# Reshaping a minibinder for a bacterial restriction endonuclease

The target is a bacterial restriction endonuclease: METSSAAAVLRSVCPAEWEDITHFLKTFELNPAHWLKAGGNRGSIAKEIDEMFGERGWREVRVDLLTQGLLIGKNGVVLDRLPEVRQEGYLVDNFKGRVALDVEWNAKDGNLDRDMSAYRAWHEAGVISAAVLITQDRVALKGLAEEIWASHQETLAPEQRRSKLPIDLDTSTTTNLEKAALRVRRGVMGTCPLLVIAATRDTWNGQTYSST

The starting binder is: SESKLRVSDVVPVPDDDDDDDIELLLPTEVTARTDGDDDVPSLEFLLAAYKAFRRRVIERFRPRIRRVLRRLRRR

This is the structural model for those sequences.
Amino acid sequence: METSSAAAVLRSVCPAEWEDITHFLKTFELNPAHWLKAGGNRGSIAKEIDEMFGERGWREVRVDLLTQGLLIGKNGVVLDRLPEVRQEGYLVDNFKGRVALDVEWNAKDGNLDRDMSAYRAWHEAGVISAAVLITQDRVALKGLAEEIWASHQETLAPEQRRSKLPIDLDTSTTTNLEKAALRVRRGVMGTCPLLVIAATRDTWNGQTYSST
Amino acid sequence: SESKLRVSDVVPVPDDDDDDDIELLLPTEVTARTDGDDDVPSLEFLLAAYKAFRRRVIERFRPRIRRVLRRLRRR
Repeated sequence: METSSAAAVLRSVCPAEWEDITHFLKTFELNPAHWLKAGGNRGSIAKEIDEMFGERGWREVRVDLLTQGLLIGKNGVVLDRLPEVRQEGYLVDNFKGRVALDVEWNAKDGNLDRDMSAYRAWHEAGVISAAVLITQDRVALKGLAEEIWASHQETLAPEQRRSKLPIDLDTSTTTNLEKAALRVRRGVMGTCPLLVIAATRDTWNGQTYSST
Repeated sequence: SESKLRVSDVVPVPDDDDDDDIELLLPTEVTARTDGDDDVPSLEFLLAAYKAFRRRVIERFRPRIRRVLRRLRRR
């Protein structure tokens, strides 16, 4: 949804993976019972999406890397032995064919930078043909959550009403979609096609809130 | 399923004044796992993961490497 170039690459070069993505776009719905319950915004939605792709053959890939650098001078003399560095769980949530797909529902700037750096390197090496990020338009969804919650309160007796949502929505002024778009505009992806899919109000299934 | 790769690479020294034959060696072990039984991550995937990791390690230790190089040049 963020770039038609990535969609064209996916459709022509990765048609099976493209079909899985279009199936997701047609079938995924934000359900307030799952989204707005305690803990829902932190991980339940991302897990639900990962499960949808897992059922269609996408696999989690975990990468562990370990190094200890040596600074070597003339005649093989060790000048310095750097501290050991280990990176555990450098994770692609959903990998199939030549497509990497991650859900960054509450993405931080560091996570986006790490993901995009990896996608670019993998594309340059020929490991992937395209990458996909699934995220949320947080401003739109915060407004929607407040509307759904207020509507639910109107169904309650006045003494039972609570103005505060059961989930904690981020107070960031920049949405996850906007963070990704800025990086793409600045060219951080190089020639790597990237499709960014953002959940908006249109993803809502229209159901009211239920505490069960 | 699991794939492993060991790389012993000589990498560019970040603040290169070229008066010495000084090299940075990054012997790196890369392990990739998938949660499926039917796929093994490719060598190309492991190399790409290594490349991204190497860049971050070099950036992390750039000040320390520069300090060692400066100390050597003052002798």

All structures and binding outcomes here are computational predictions, and none has been measured.

## 1. E29→Y/D35→A/E44→H/F45→M

Binder E29 and D35 pair backbones with target L66 and E60, E44 grazes target V127, and F45 nestles among target V61, V63, F95, W122 and V127. Do these replacements weaken or strengthen the predicted grip?

They weaken it and are dropped. Y29 keeps its pairing and H44 meets V127, but A35 loses the E60 hydrogen bonds and M45 leaves V63 and V127. Either loss could be responsible.

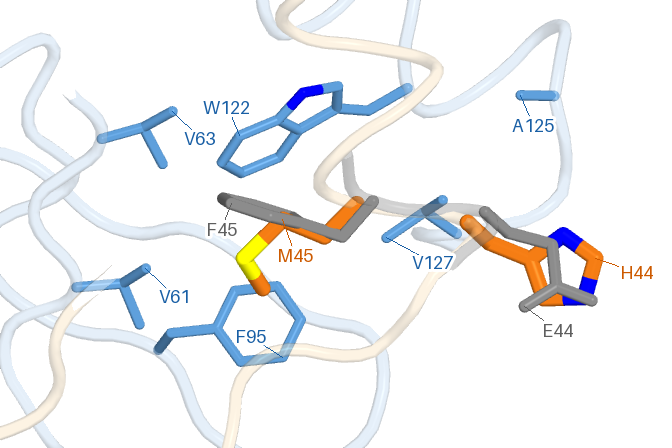
F45→M/E44→H (old side chains gray, new orange) beside target V63, F95, W122 and V127 (blue). In every panel, a dashed line is a polar contact in that particular model; the discussion ignores those that don't recur across predictions.

## 2. T28→Y/T31→Y/V68→D

Binder T28 hydrogen-bonds to target T67, T31 pairs with target D64, and V68 touches target L71, L79 and D80. Is the effect on predicted affinity positive, negative or null?

Strongly negative, with no reliable bound structure. Aspartate plausibly suits neither the leucines nor acidic D80, though the bulky tyrosines may contribute.

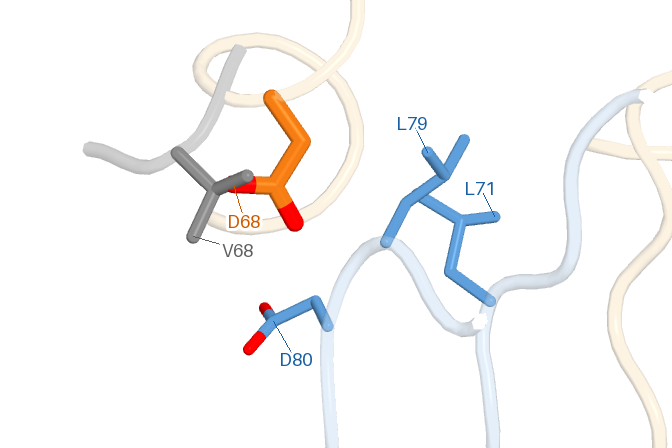
V68→D beside target L71, L79 and D80.

## 3. E23→Y

On the binder's strand, E23 pairs backbones with target I72. Is modelled complex formation favoured or disfavoured by tyrosine?

Neither. Y23 keeps the pairing and adds packing against I72, apparently too little to matter.

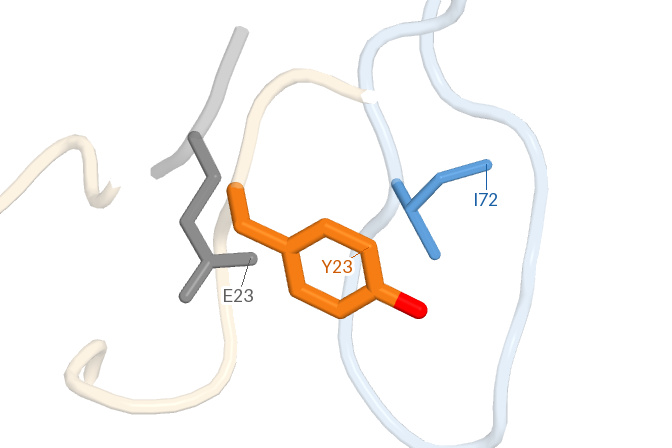
E23→Y beside target I72.

## 4. E23→I

Does isoleucine at that same position, paired with target I72, loosen or tighten the predicted grip?

The grip is essentially unchanged. I23 also rests against I72, suggesting that the backbone bond matters more here than the side chain.

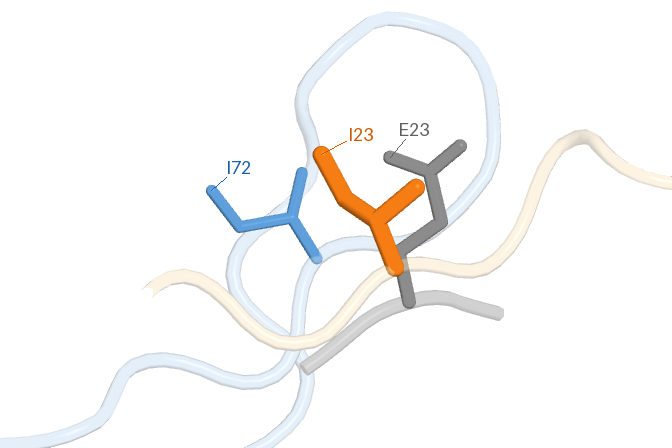
E23→I beside target I72.

## 5. I22→V/D35→S/L43→V/K51→E

Binder I22 touches target L71 and L79, D35 bonds to target E60, and helical L43 and K51 lack lasting contacts. What is the effect on computed affinity?

About null, so the starting design stays. V22 reaches the same leucines, and S35 preserves the hydrogen bonds. Removing the negative charge near E60 brings no evident gain.

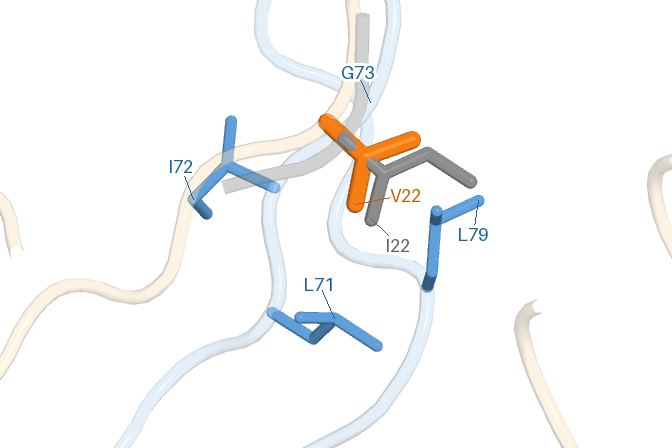
I22→V beside target L71 and L79.

## 6. A52→M

On the binder's helix, A52 only brushes target A121. Does methionine favour or disfavour the predicted complex?

Neither. M52 reaches target A118 and A121, but these small alanines presumably offer little surface to bury.

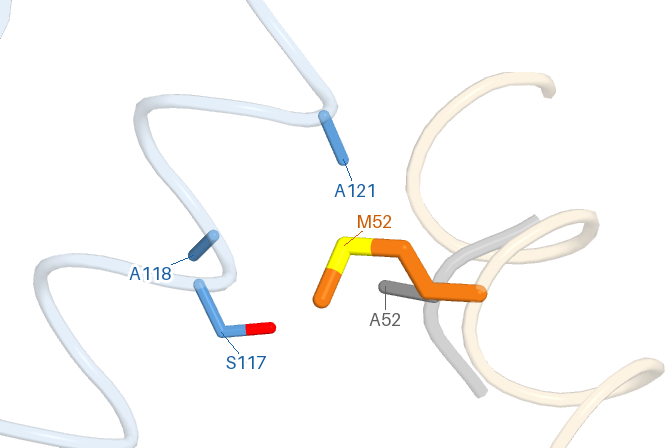
A52→M beside target A118 and A121.

## 7. V30→I/A48→R/A52→Y/F53→Q

Binder V30 touches target L65, A48 meets target W122, A52 skims target A121, and F53 covers target L65, T67, V85 and Q87. Is the modelled grip weakened or strengthened?

Strengthened, making this the best design so far. I30 retains L65, while R48 reaches target V127 despite nearing the target's positive R98. Y52 lies against target A121, E124 and A125, hydrogen-bonding to E124, and Q53 bonds to T67 and the V85 backbone. Binder P27 also pairs with target Q68. The added hydrogen bonds may help, but no replacement can be credited alone.

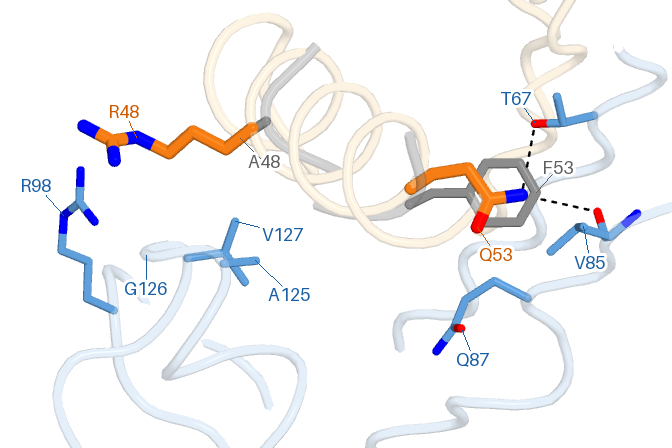
F53→Q/A48→R near target T67, V85, R98 and V127, with the old binder overlaid on the new pose.

## 8. L24→A/A49→Q/R64→N

Binder L24 grazes target L70, L71 and L82, A49 touches target L65, and R64 forms a salt bridge with target D80. Is the expected effect on affinity positive, negative or null?

Strongly negative, and no trustworthy complex emerges. Neutral asparagine cannot keep the salt bridge, and polar glutamine may suit L65 poorly.

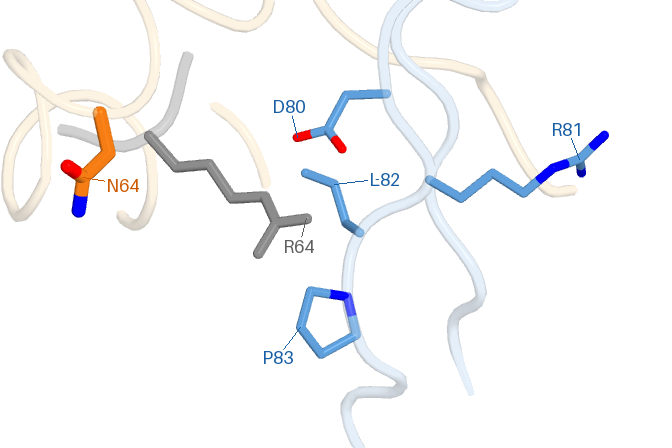
R64→N near target D80 and L82, with the variant overlaid on the earlier pose.

## 9. L25→R/F45→Q/A49→Y

Binder L25 pairs with and leans on target L70, F45 contacts target V63, F95, W122 and V127, and A49 meets target L65. Is predicted complex formation favoured or disfavoured?

Favoured, and all three carry forward. R25 keeps its pairing and touches target I72. Q45 hydrogen-bonds to the target backbone at G97 and V127, while Y49 spreads over V63, L65, W122 and V127, and binder P41 picks up V63 and F95. The tyrosine probably takes over the aromatic role from one helical turn away, freeing position 45 for polar contacts.

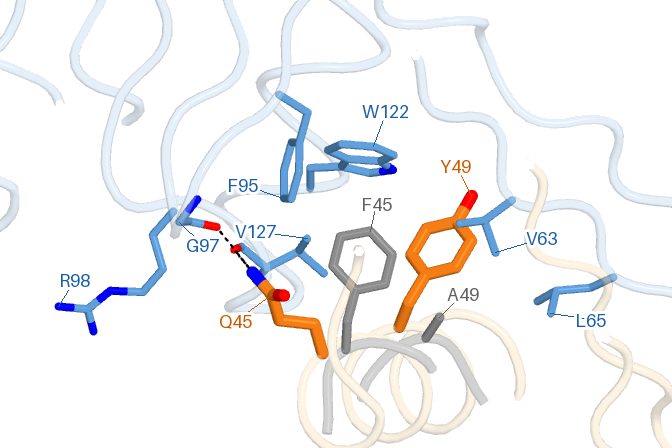
F45→Q/A49→Y beside target V63, L65, G97, W122 and V127.

## 10. E23→A/L24→F/P27→G/D35→E

Binder E23, P27 and D35 pair with target I72, Q68 and E60, while L24 skims the target's leucines. Does the predicted hold weaken or strengthen?

It weakens greatly. F24 gains packing on target G69, L70, L71 and L82, but G27 keeps only its backbone bond, and E35 loses the E60 hydrogen bonds while remaining near that like charge. This loss and glycine's flexibility may outweigh the packing.

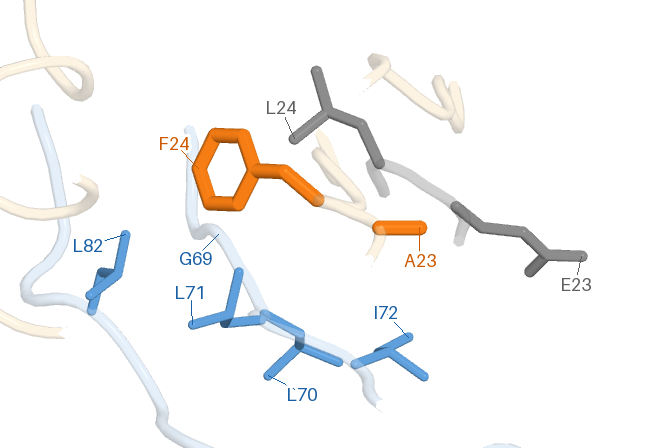
L24→F/E23→A beside target L70, L71, I72 and L82.

## 11. L26→Y/I30→Y/Y52→N

Binder L26 and I30 rest on target T67 and L65, and Y52 engages target A121, E124 and A125. Which way, if any, does predicted affinity move?

Sharply down, leaving no dependable structure. Tyrosines might crowd the paired strands, though the cause remains uncertain.

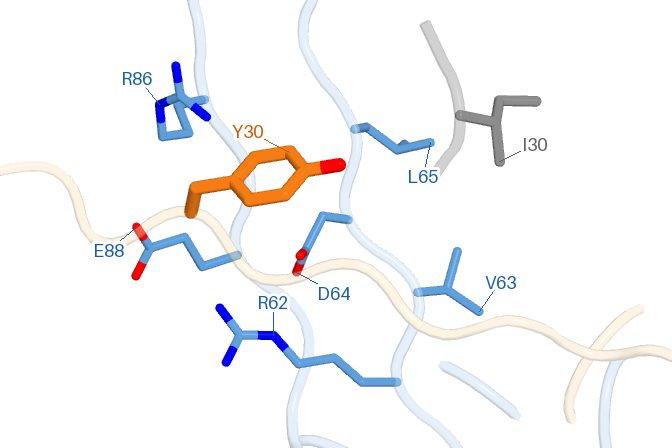
I30→Y near target V63 and L65, with the variant overlaid on the earlier pose.

## 12. D39→N

In a binder loop, D39 has no persistent target partner. Does asparagine favour or disfavour modelled association?

Neither. N39 bonds to the backbone of target G57 and touches target K96, but binder T34, V40 and P41 give up contacts, perhaps cancelling the gain.

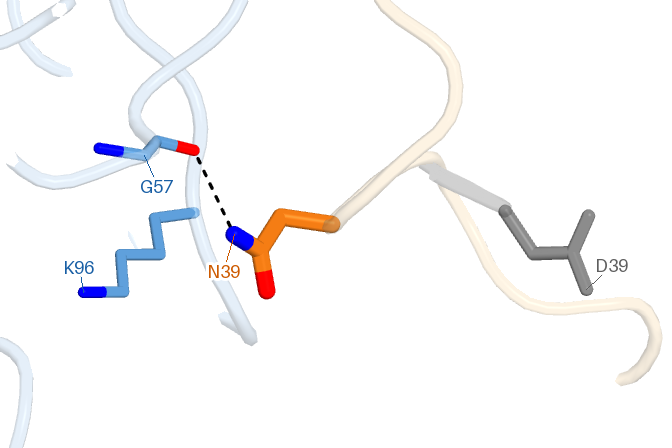
D39→N near target G57 and K96, with the old binder overlaid on the new pose.

## 13. P27→T/I30→W/L72→F

Binder P27, I30 and L72 lie against target Q68, L65 and L79, respectively. Is the computed grip weaker or stronger after replacement?

Weaker. T27 keeps the backbone bond to Q68 but loses its packing, while W30 and F72 retain their partners. The larger rings may fit less well, but the contacts do not clearly explain the decline.

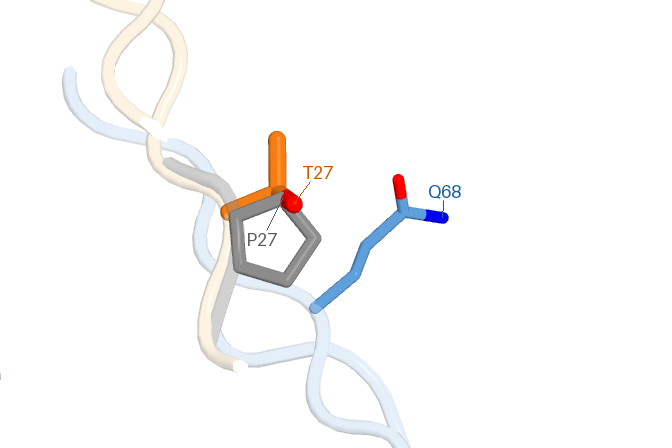
P27→T beside target Q68.

## 14. P27→T/P41→I/Y52→V/V57→T

Binder P27 pairs with target Q68, P41 covers target V61, V63 and F95, Y52 bonds to target E124, and V57 touches target V85. Is the predicted affinity change positive, negative or null?

Roughly null, so none is kept. T27 stays paired, I41 loses V63, and V52 loses the hydrogen bond. Possibly in compensation, T57 adds target T67 and binder R55 forms a salt bridge with E124.

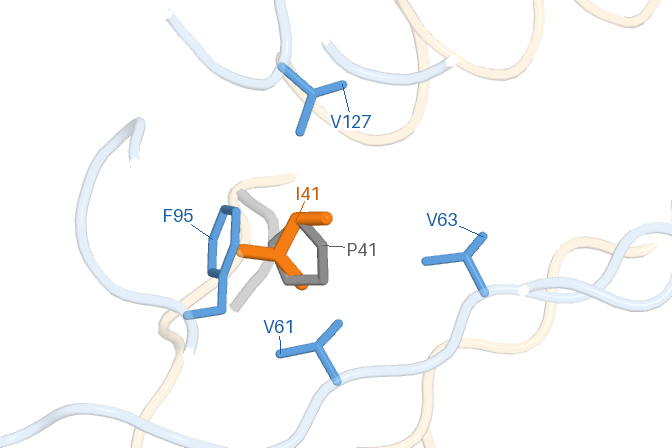
P41→I beside target V61, V63 and F95.

## 15. L24→M/R33→K/R48→L/Y50→F

Binder R33 pairs with target R62 and R48 touches target G126, while L24 and Y50 lightly brush target leucines. Is the predicted complex favoured or disfavoured?

Heavily disfavoured. Although most of these replacements are conservative, no credible bound arrangement remains, so contacts cannot explain why.

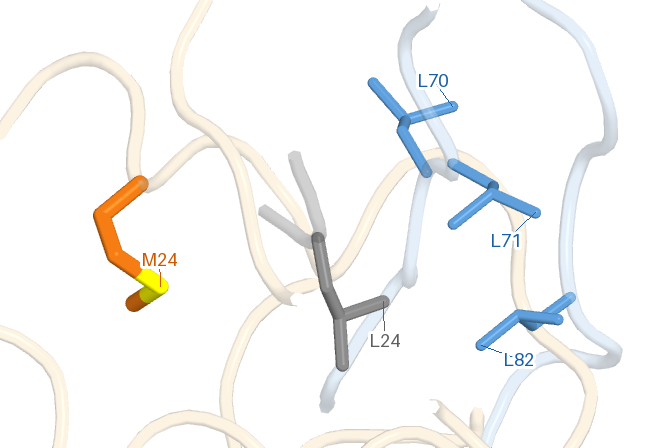
L24→M near target L70, L71 and L82, with the variant overlaid on the earlier pose.

## 16. E23→Q/R33→Y/T34→I/R64→F

Binder E23 and R33 pair with target I72 and R62, T34 bonds to the target's E60 backbone, and R64 bridges to target D80. Does the modelled grip loosen or tighten?

It loosens greatly. Q23 and Y33 stay paired, but I34 trades its hydrogen bond for packing on target V61, and F64 touches only target P83. Losing these polar links is a plausible cause.

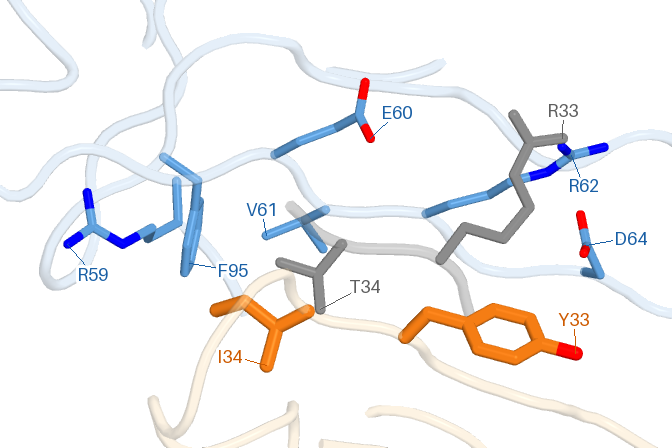
R33→Y/T34→I beside target E60, V61, R62 and D64.

## 17. F61→Y

On the binder's helix, F61 sits against target L82, P83 and V85. Is an added hydroxyl positive, negative or null for predicted affinity?

Positive, and this variant becomes the best design so far. Y61 preserves the ring's packing and hydrogen-bonds to the target backbone at G69 and P83. This lone replacement earns the credit, probably because it satisfies polar backbone groups bordering a hydrophobic patch.

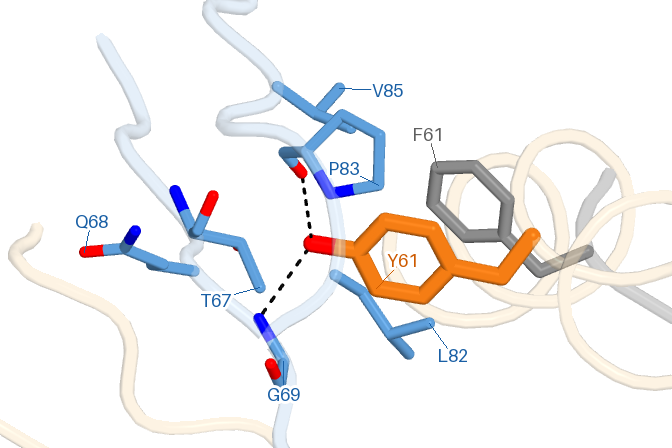
F61→Y beside target G69, L82, P83 and V85.

## 18. R60→M

Binder R60 leans on target V85. Is computed complex formation favoured or disfavoured by methionine?

Neither, and arginine stays. M60 makes the same contact, suggesting that charge matters little here.

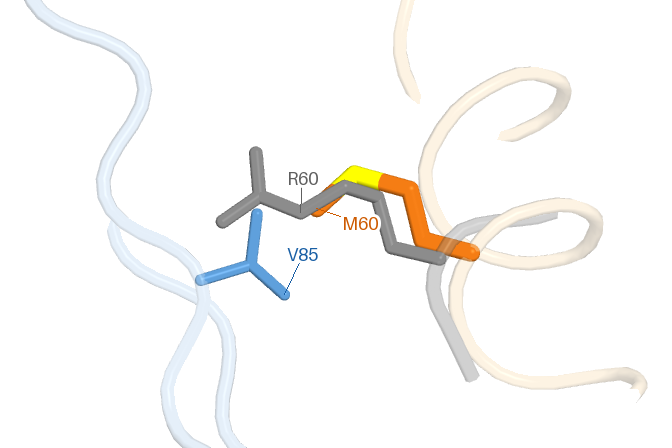
R60→M beside target V85.

## What does this target want from a binder?

The best design overall combines variants 7, 9 and 17 and is predicted to bind far better than the start: SESKLRVSDVVPVPDDDDDDDIELRLPTEITARTDGDDDVPSLEQLLRYYKYQRRRVIERYRPRIRRVLRRLRRR

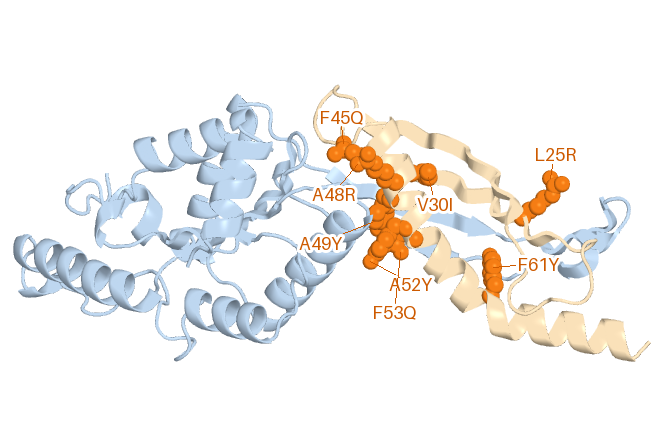
The final complex, with the target pale blue, the binder pale orange and changed side chains as orange spheres.

The predictions favour a binder strand, roughly positions 23 to 35, paired along the target backbone from I72 to E60. Position 23 accepts varied side chains, and position 35 accepts aspartate or serine, which preserve the E60 bonds.

On the binder's helix, they favour aromatic packing combined with hydrogen bonds. Y61, reaching target G69 and P83, has the clearest support. Y49 over target V63, L65 and W122, with polar Q45 alongside, improves the prediction as part of a group. So do I30, Y52 and Q53, although Y52 appears replaceable.

The cautions all come from combined replacements, so they are tentative. The predictions favour keeping binder T34 bonded to target E60, a positive R64 beside target D80, and a nonpolar V68 against target L71. They argue against large rings at binder position 30, glycine at 27, and removing the ring at 45 without covering its hydrophobic patch another way.